# CDR substitutions in a nanobody designed against HypA

The target was the hydrogenase maturation nickel metallochaperone HypA from Ravarandavirus.

Target sequence: MIQPETGIADQDLIEFQGYITFDFQDLEQLAGTLEIEKSYAIALAVTLEVAGKCQVDFVAYHKCESGILSEVARNKIGQGFPLLPEICSSCGQEVTRANTEYSFLIKGVKP

Starting nanobody, numbered sequentially rather than by an antibody scheme: EVQLVESGGGLVQPGGSLRLSCAASGFSFGDPNYIGWVRRAPGKGEELVARIYTGSGSTSYADSVKGRFTISADISKNTAYLQMNSLRVEDTAVYYCAKLFRPGYSPHYVLLYWGQGTLVTVSS

In silico complex, binder last:
């Protein structure tokens, strides 16, 4: 099948879906595995989520202590940046943009 | 259900050794996973002291334990280990085995699941 103006190839969707597991995976790492751009991987993931094949979340992590991240907020991908709490419930430190990391997580939806 | 059960803690003199074990269930080390040892010392926060990636066997350590601690995994037993040598009083802590998640290519990890912990006391 030819998709001249869409930017998403059917074969890419099939291949991408085959790598999704039922545990959350980091979307950037999955993109790296498939050697595709992060933005394209997001487009594939959103396409599959609309089709009911996966769930995609946008997650904020507070950088607590030596090597530890704590989830402090989560939205569905279409809801934008999650609102950050003032205090990390795991360590008690202030949450700021500077001490927060974000990631897109994806997992498959069981039939 | 993911479960991690730590064992092997105890009382040891400075300079001594202990080997901690972590029996995992609900997931397989045969699938690529990050497994780590996290410690919580009295009055301190959590410190990730050692991490292993079961896909490649790659390891990393906190500077505070480098050269003294060794993390390993036995895929067939679904068990991780922490060999702790040349123990110091400051190594006194509750040690937790954790299933980790690495967002993106961050040098930092999320603790997804952890056990009840095993106490290590280093004292004269």

All structures and outcomes below were predicted rather than measured, and real binding may differ.

## The middle of CDR3 and the target strands

The CDR3 variant P103→V + P107→D was predicted to strengthen binding relative to the starting design. V103 lay against target Y61 and L69, as the proline had. P107 had made no stable contact, whereas D107 formed a salt bridge with target K63. Binder H108 gained contact with K63 and a hydrogen bond to the target C64 backbone, and framework L48 now met target G67. Charge pairing plausibly helped, but neither substitution was tested alone. This variant became the template, the design on which further variants were built and against which they were compared.

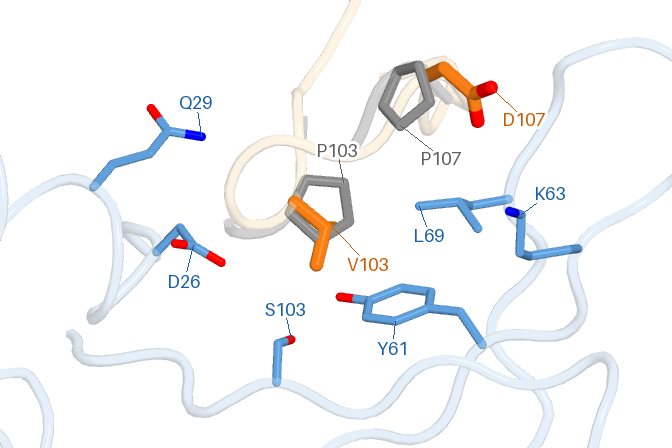
P103→V + P107→D, with old side chains in gray, new ones in orange and target residues, including Y61, K63 and L69, in blue. Only one of the repeated predictions is pictured each time, with dashes for its possible hydrogen bonds; the text follows the consensus of the predictions, so the two can differ.

V110→I gave a large predicted loss and was discarded. V110 had rested on target Y61 and L69, and the variant could not be placed reliably on the target. Isoleucine is only one methylene group larger, which suggested a hydrophobic site with little spare room.

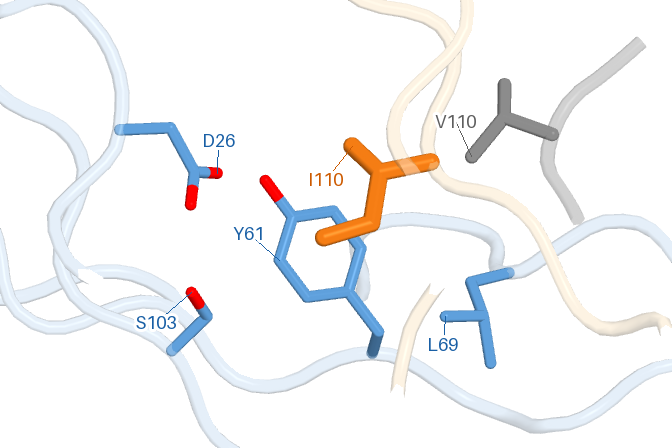
V110→I beside target D26, Y61, L69 and S103.

H108→I came out far behind in the prediction, leaving the template in place. The histidine had touched target K63, G67, I68 and L69 while hydrogen bonding to the C64 backbone. No dependable complex was obtained with isoleucine, whose branched, nonpolar side chain can supply neither that bond nor a flat ring.

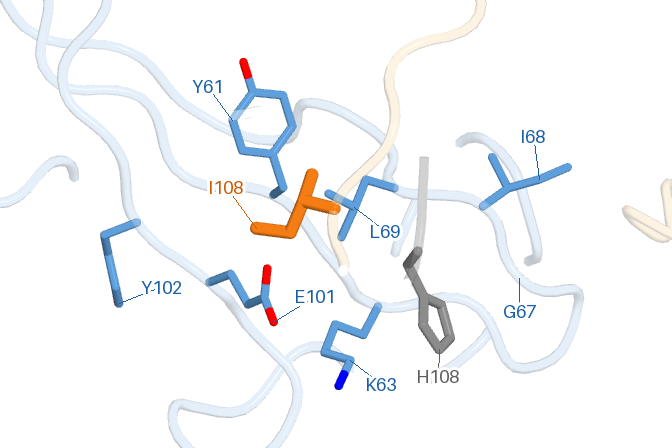
H108→I overlaid on the template pose, near target K63, G67, I68 and L69.

With V103→F, predicted binding was sharply reduced, so valine was kept. Both proline and valine had fitted against target Y61 and L69, whereas phenylalanine left the binding mode uncertain. Its ring may have been too bulky for the space beside these strand residues.

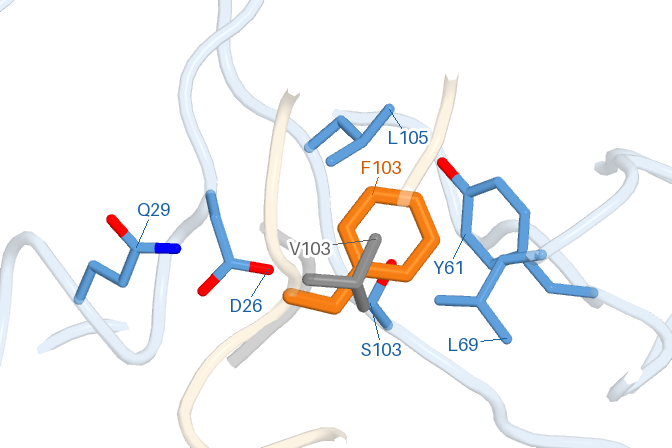
V103→F overlaid on the template pose, near target D26, Y61, L69 and L105.

## CDR3 positions facing target D26–Q29 and K63–L69

G104→R + Y109→D was predicted to destabilize the complex severely and was dropped. The G104 backbone had hydrogen bonded to target D26 and Q29, and the Y109 backbone had paired with that of target G67 and L69. No credible arrangement emerged for the variant. Either substitution could have disturbed the loop shape these bonds require.

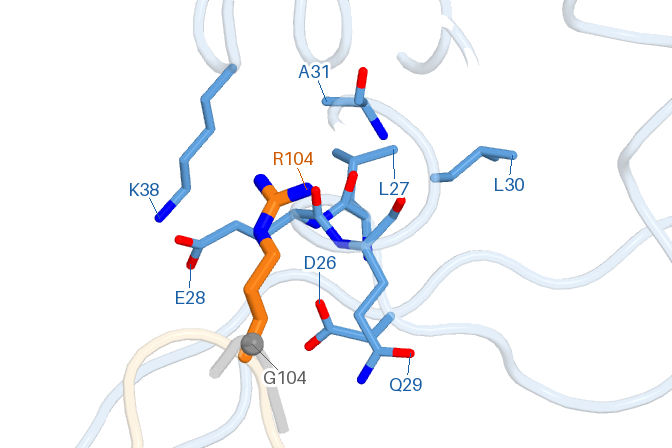
G104→R from the double variant, overlaid on the template pose near target D26, E28 and Q29.

A large predicted loss followed L111→Y, which was not retained. Leucine had made a nonpolar contact with target I68, but the tyrosine variant had no well-defined placement. A longer, rigid side chain with a polar tip probably matched this aliphatic partner less well.

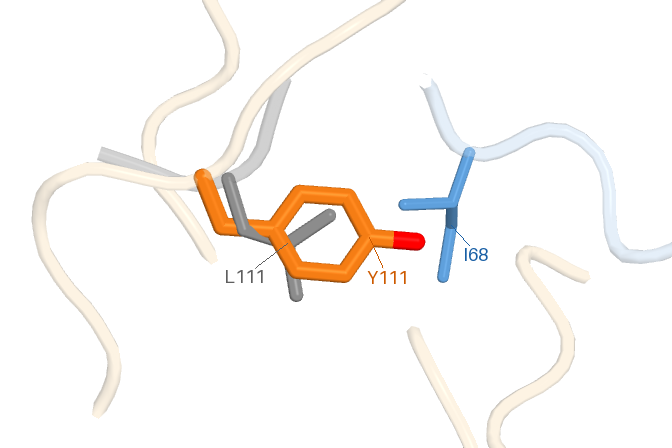
L111→Y overlaid on the template pose, next to target I68.

G104→R alone was predicted to weaken binding greatly, and glycine stayed. The variant's contacts could not be assigned, so the fate of the backbone bonds to target D26 and Q29 was unknown. Although target D26 and E28 offered complementary charge nearby, glycine's small size or backbone freedom appeared to matter more.

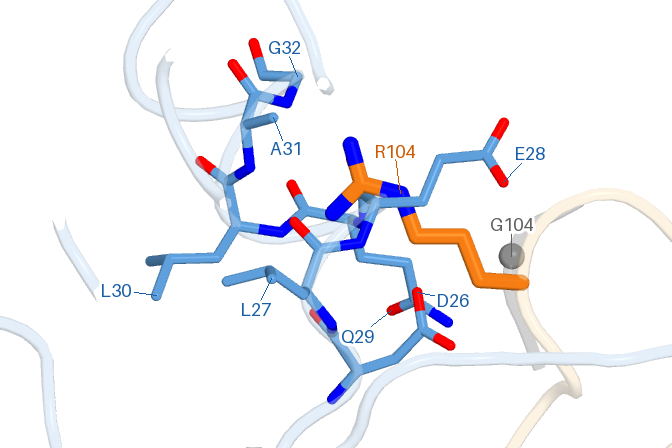
G104→R overlaid on the template pose, beside the target segment from D26 to G32.

Y105→K + H108→F fell far behind the template in the prediction and was set aside. Y105 had leaned on target E28, but K105 found no lasting partner despite its positive charge. F108 still touched target K63, G67 and L69 but lost I68 and the bond to C64. The backbone bonds from binder R102 to target Q29 and from binder G104 to target D26 also disappeared. The loop seemed to have loosened, though the two substitutions' effects could not be separated.

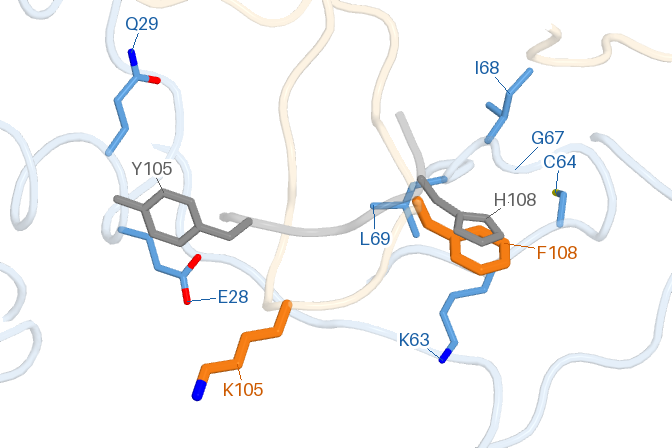
Y105→K + H108→F with target E28, K63, C64, G67 and L69.

Predicted binding was much reduced by Y105→W + D107→A, and the template was kept. Alanine removed the carboxylate that had paired with target K63, while tryptophan enlarged the ring that had met target E28. The modelled complex was too uncertain to show which mattered more.

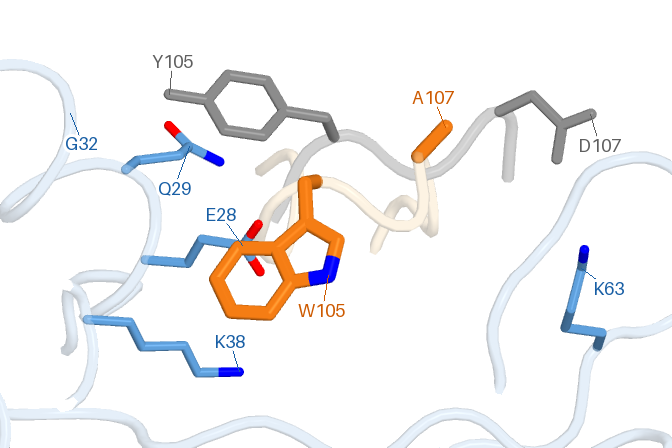
Y105→W + D107→A overlaid on the template pose, near target E28, Q29 and K63.

H108→N was predicted to destabilize the complex strongly and was rejected. Asparagine can mimic some of histidine's hydrogen bonding, yet it yielded no trustworthy binding geometry. Together with the isoleucine result, this suggested that the site needed both a ring against target K63 and G67–L69 and a polar group for the C64 backbone.

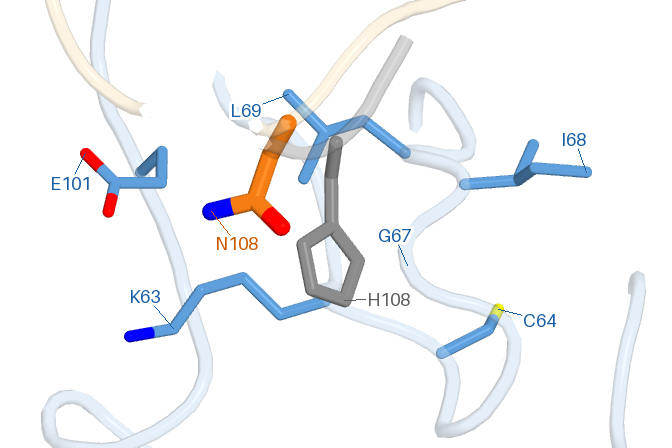
H108→N among target K63, C64, G67, I68 and L69.

Y109→I produced a large predicted loss, so tyrosine remained. Y109 had bonded to target G67 and L69 through backbone atoms, which isoleucine also has, but the variant lacked a reliable fit. The contacts did not explain this result. The aromatic side chain may have supported the conformation of CDR3 itself.

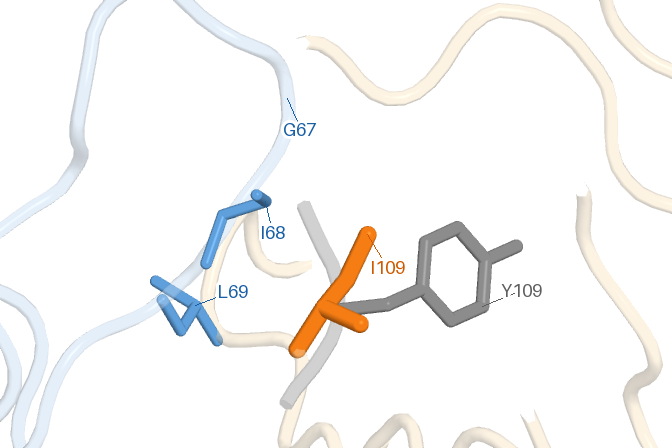
Y109→I overlaid on the template pose, alongside target G67, I68 and L69.

The pair Y109→W + L111→W came out far behind in the prediction and was not carried forward. The original residues had lined the target G67–L69 strand, Y109 through its backbone and L111 against I68. No convincing complex was found, perhaps because the bulky indole rings crowded this stretch.

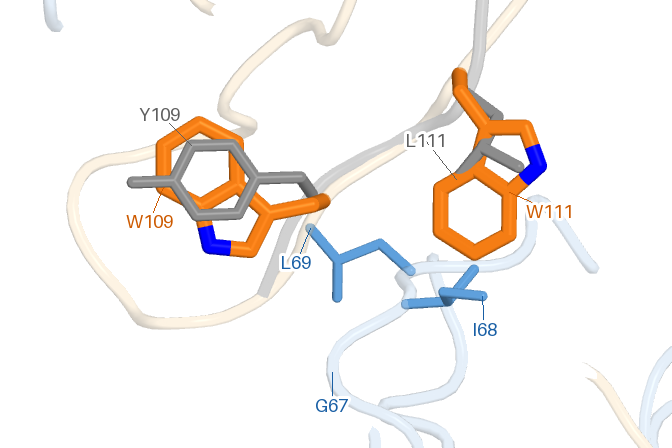
Y109→W + L111→W overlaid on the template pose, alongside target G67, I68 and L69.

R102→Y + Y109→I was predicted to weaken binding severely and was discarded. The binder R102 backbone had bonded to target Q29, and that of Y109 to target G67 and L69, while the variant's interface was unresolved. Because Y109→I had caused a large loss by itself, little could be inferred about R102→Y.

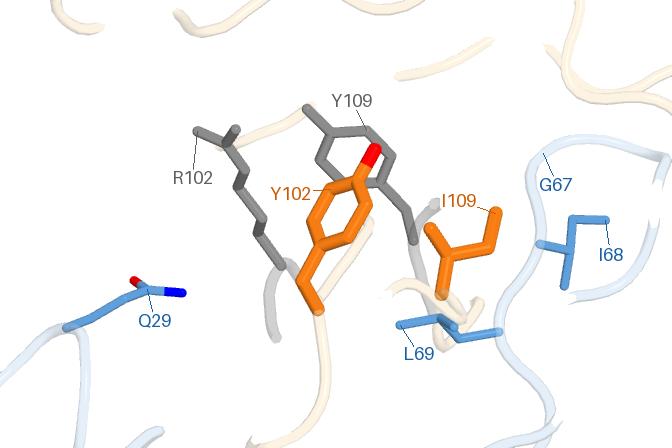
R102→Y + Y109→I overlaid on the template pose, near target Q29 and G67–L69.

## The base of CDR3 and CDR1

F101→M, near the start of CDR3, gave a predicted gain. Phenylalanine had contacted target Q25, D26 and L105, and methionine kept Q25 and L105. Elsewhere, binder K99 formed a salt bridge with target D23, and binder Y113 both touched and hydrogen bonded to that aspartate, while binder R102 lost its backbone bond to target Q29. The slimmer, flexible side chain may have let the base of the loop settle toward D23. This variant became the template.

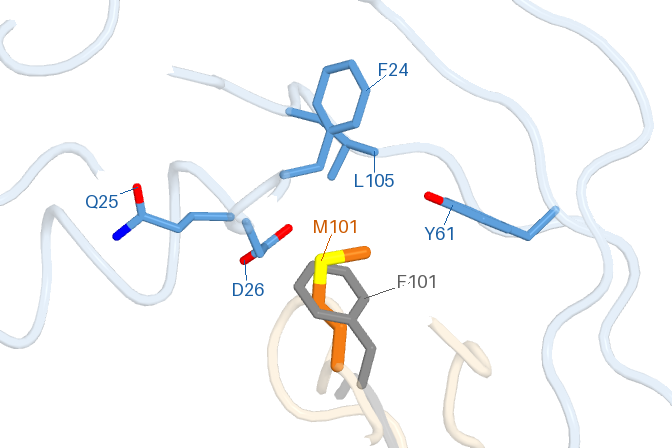
F101→M with target F24, Q25, D26, Y61 and L105.

Y34→N, in CDR1, left predicted binding essentially unchanged and was not adopted. Neither tyrosine nor asparagine engaged the target persistently, consistent with a position outside the interface.

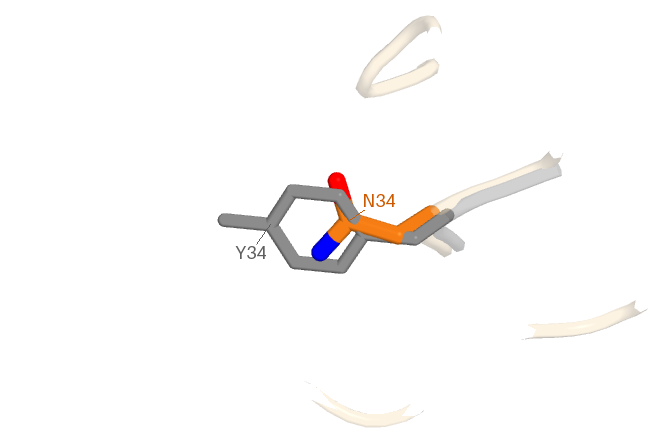
Y34→N, with no target residue close enough to be drawn.

## CDR3 along the target's acidic patch and strands

G104→Q led to a large predicted loss, and glycine was retained. Q104 preserved the backbone bonds to target D26 and Q29 and added a bond to the target Y102 backbone, and binder R102 regained its bond to Q29. However, binder Y105 left target E28, and binder S106 lost its hydrogen bond to target E101. Accommodating a side chain here apparently displaced the next residues of the loop.

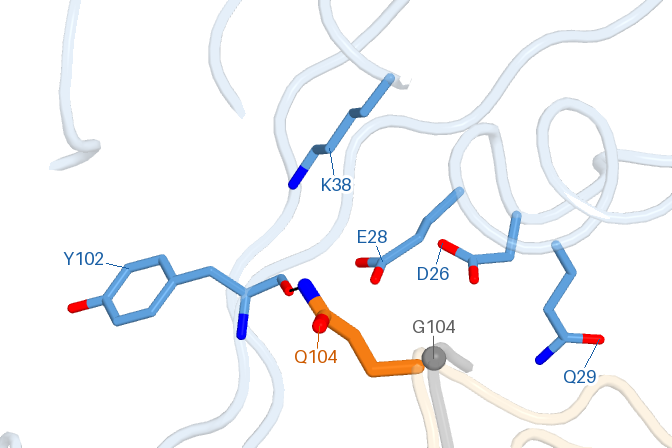
G104→Q with target D26, E28, Q29, K38 and Y102.

R102→K + L111→F was predicted to destabilize the complex greatly and was dropped. In the template, binder R102 only grazed target D26 and Q29, while L111 sat against target I68. The variant could not be positioned with confidence. Since lysine conserved the charge, the aromatic ring at 111 was the likelier cause, in line with L111→Y, but it was not tested separately.

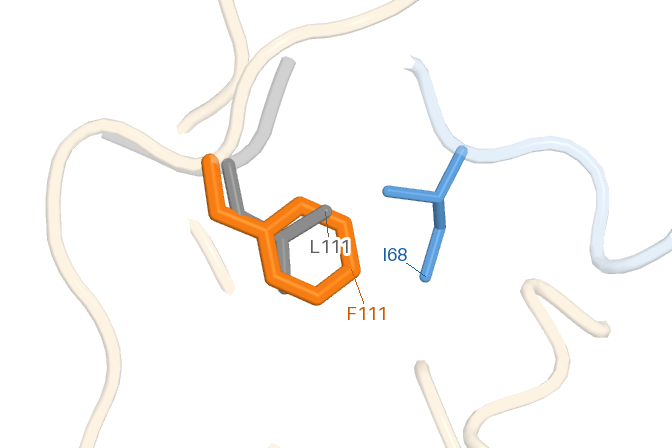
L111→F from the double variant, overlaid on the template pose next to target I68.

For G104→E + Y109→R, predicted binding was heavily reduced, and the template stood. Both original residues had made backbone bonds, G104 to target D26 and Q29 and Y109 to target G67 and L69, and no reliable interface replaced them. Beyond adding bulk, glutamate may have been repelled by target D26 and E28, although the loss of the tyrosine could also have been responsible.

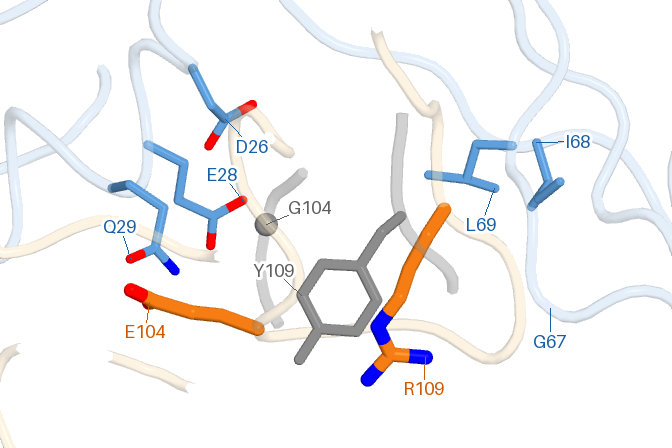
G104→E + Y109→R overlaid on the template pose, near target D26, E28, Q29 and G67–L69.

V103→R + Y109→L came out far behind in the prediction and was not kept. Unlike valine, R103 formed salt bridges with target D26, E28 and E101 and bonded to the target Y102 backbone. It touched target L69, E101 and S103, but lost Y61 and approached the like-charged K38. L109 kept the backbone pairing with target L69 but not with G67.

The framework contacts also shifted. Binder L48 gave up target S66 and G67 for I68, which binder V38 now touched as well, and binder R40 bonded to the target S90 backbone. In CDR3, Y105 lost target E28. The new salt bridges apparently could not compensate for the altered fit along the target strand.

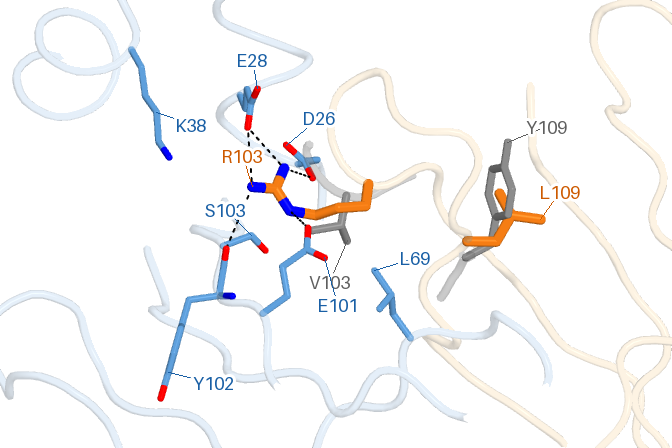
V103→R + Y109→L with target D26, E28, K38, L69, E101 and Y102.

## The whole interface

The best design carried F101→M + P103→V + P107→D. It came out far ahead of the starting nanobody in the prediction, and its interface was modelled with moderate confidence.

Final sequence: EVQLVESGGGLVQPGGSLRLSCAASGFSFGDPNYIGWVRRAPGKGEELVARIYTGSGSTSYADSVKGRFTISADISKNTAYLQMNSLRVEDTAVYYCAKLMRVGYSDHYVLLYWGQGTLVTVSS

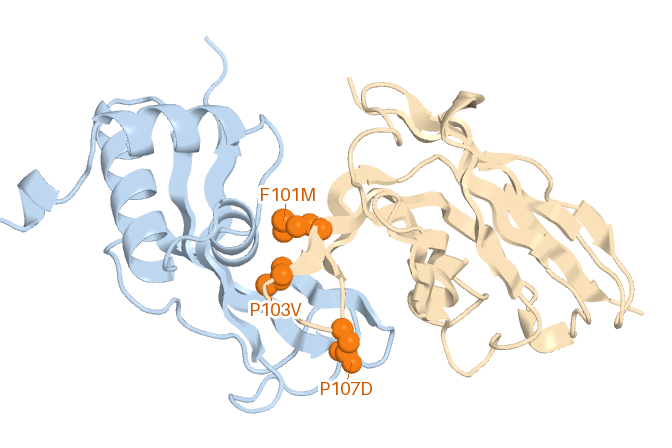
The final complex, with the target in pale blue, the binder in pale orange and side chains that differ from the start as orange spheres.

The predictions favored an interface carried mainly by CDR3 and aligned by backbone pairing, from binder Y109 to target G67 and L69 and from framework L48 to target S66. Closely sized aliphatic side chains suited the target strands, with valines at binder 103 and 110 against Y61 and L69, and leucine at 111 against I68. Histidine at 108 offered both a ring and a bond to target C64, and tyrosine was preferred at 109.

Around this core, the favored binder had an aspartate at 107 facing target K63, a flexible methionine at 101 against target Q25 and L105, and K99 and Y113 engaging target D23. It kept glycine at 104 beside target D26 and Q29, with Y105 on target E28 and S106 bonded to target E101.

The predictions disfavored every side chain tried at binder 104, added bulk at 103, 110 or 111, and each replacement tried for H108 or Y109. New salt bridges or hydrogen bonds brought no predicted benefit in variants that also lost the strand pairing or the contacts of binder Y105 and S106.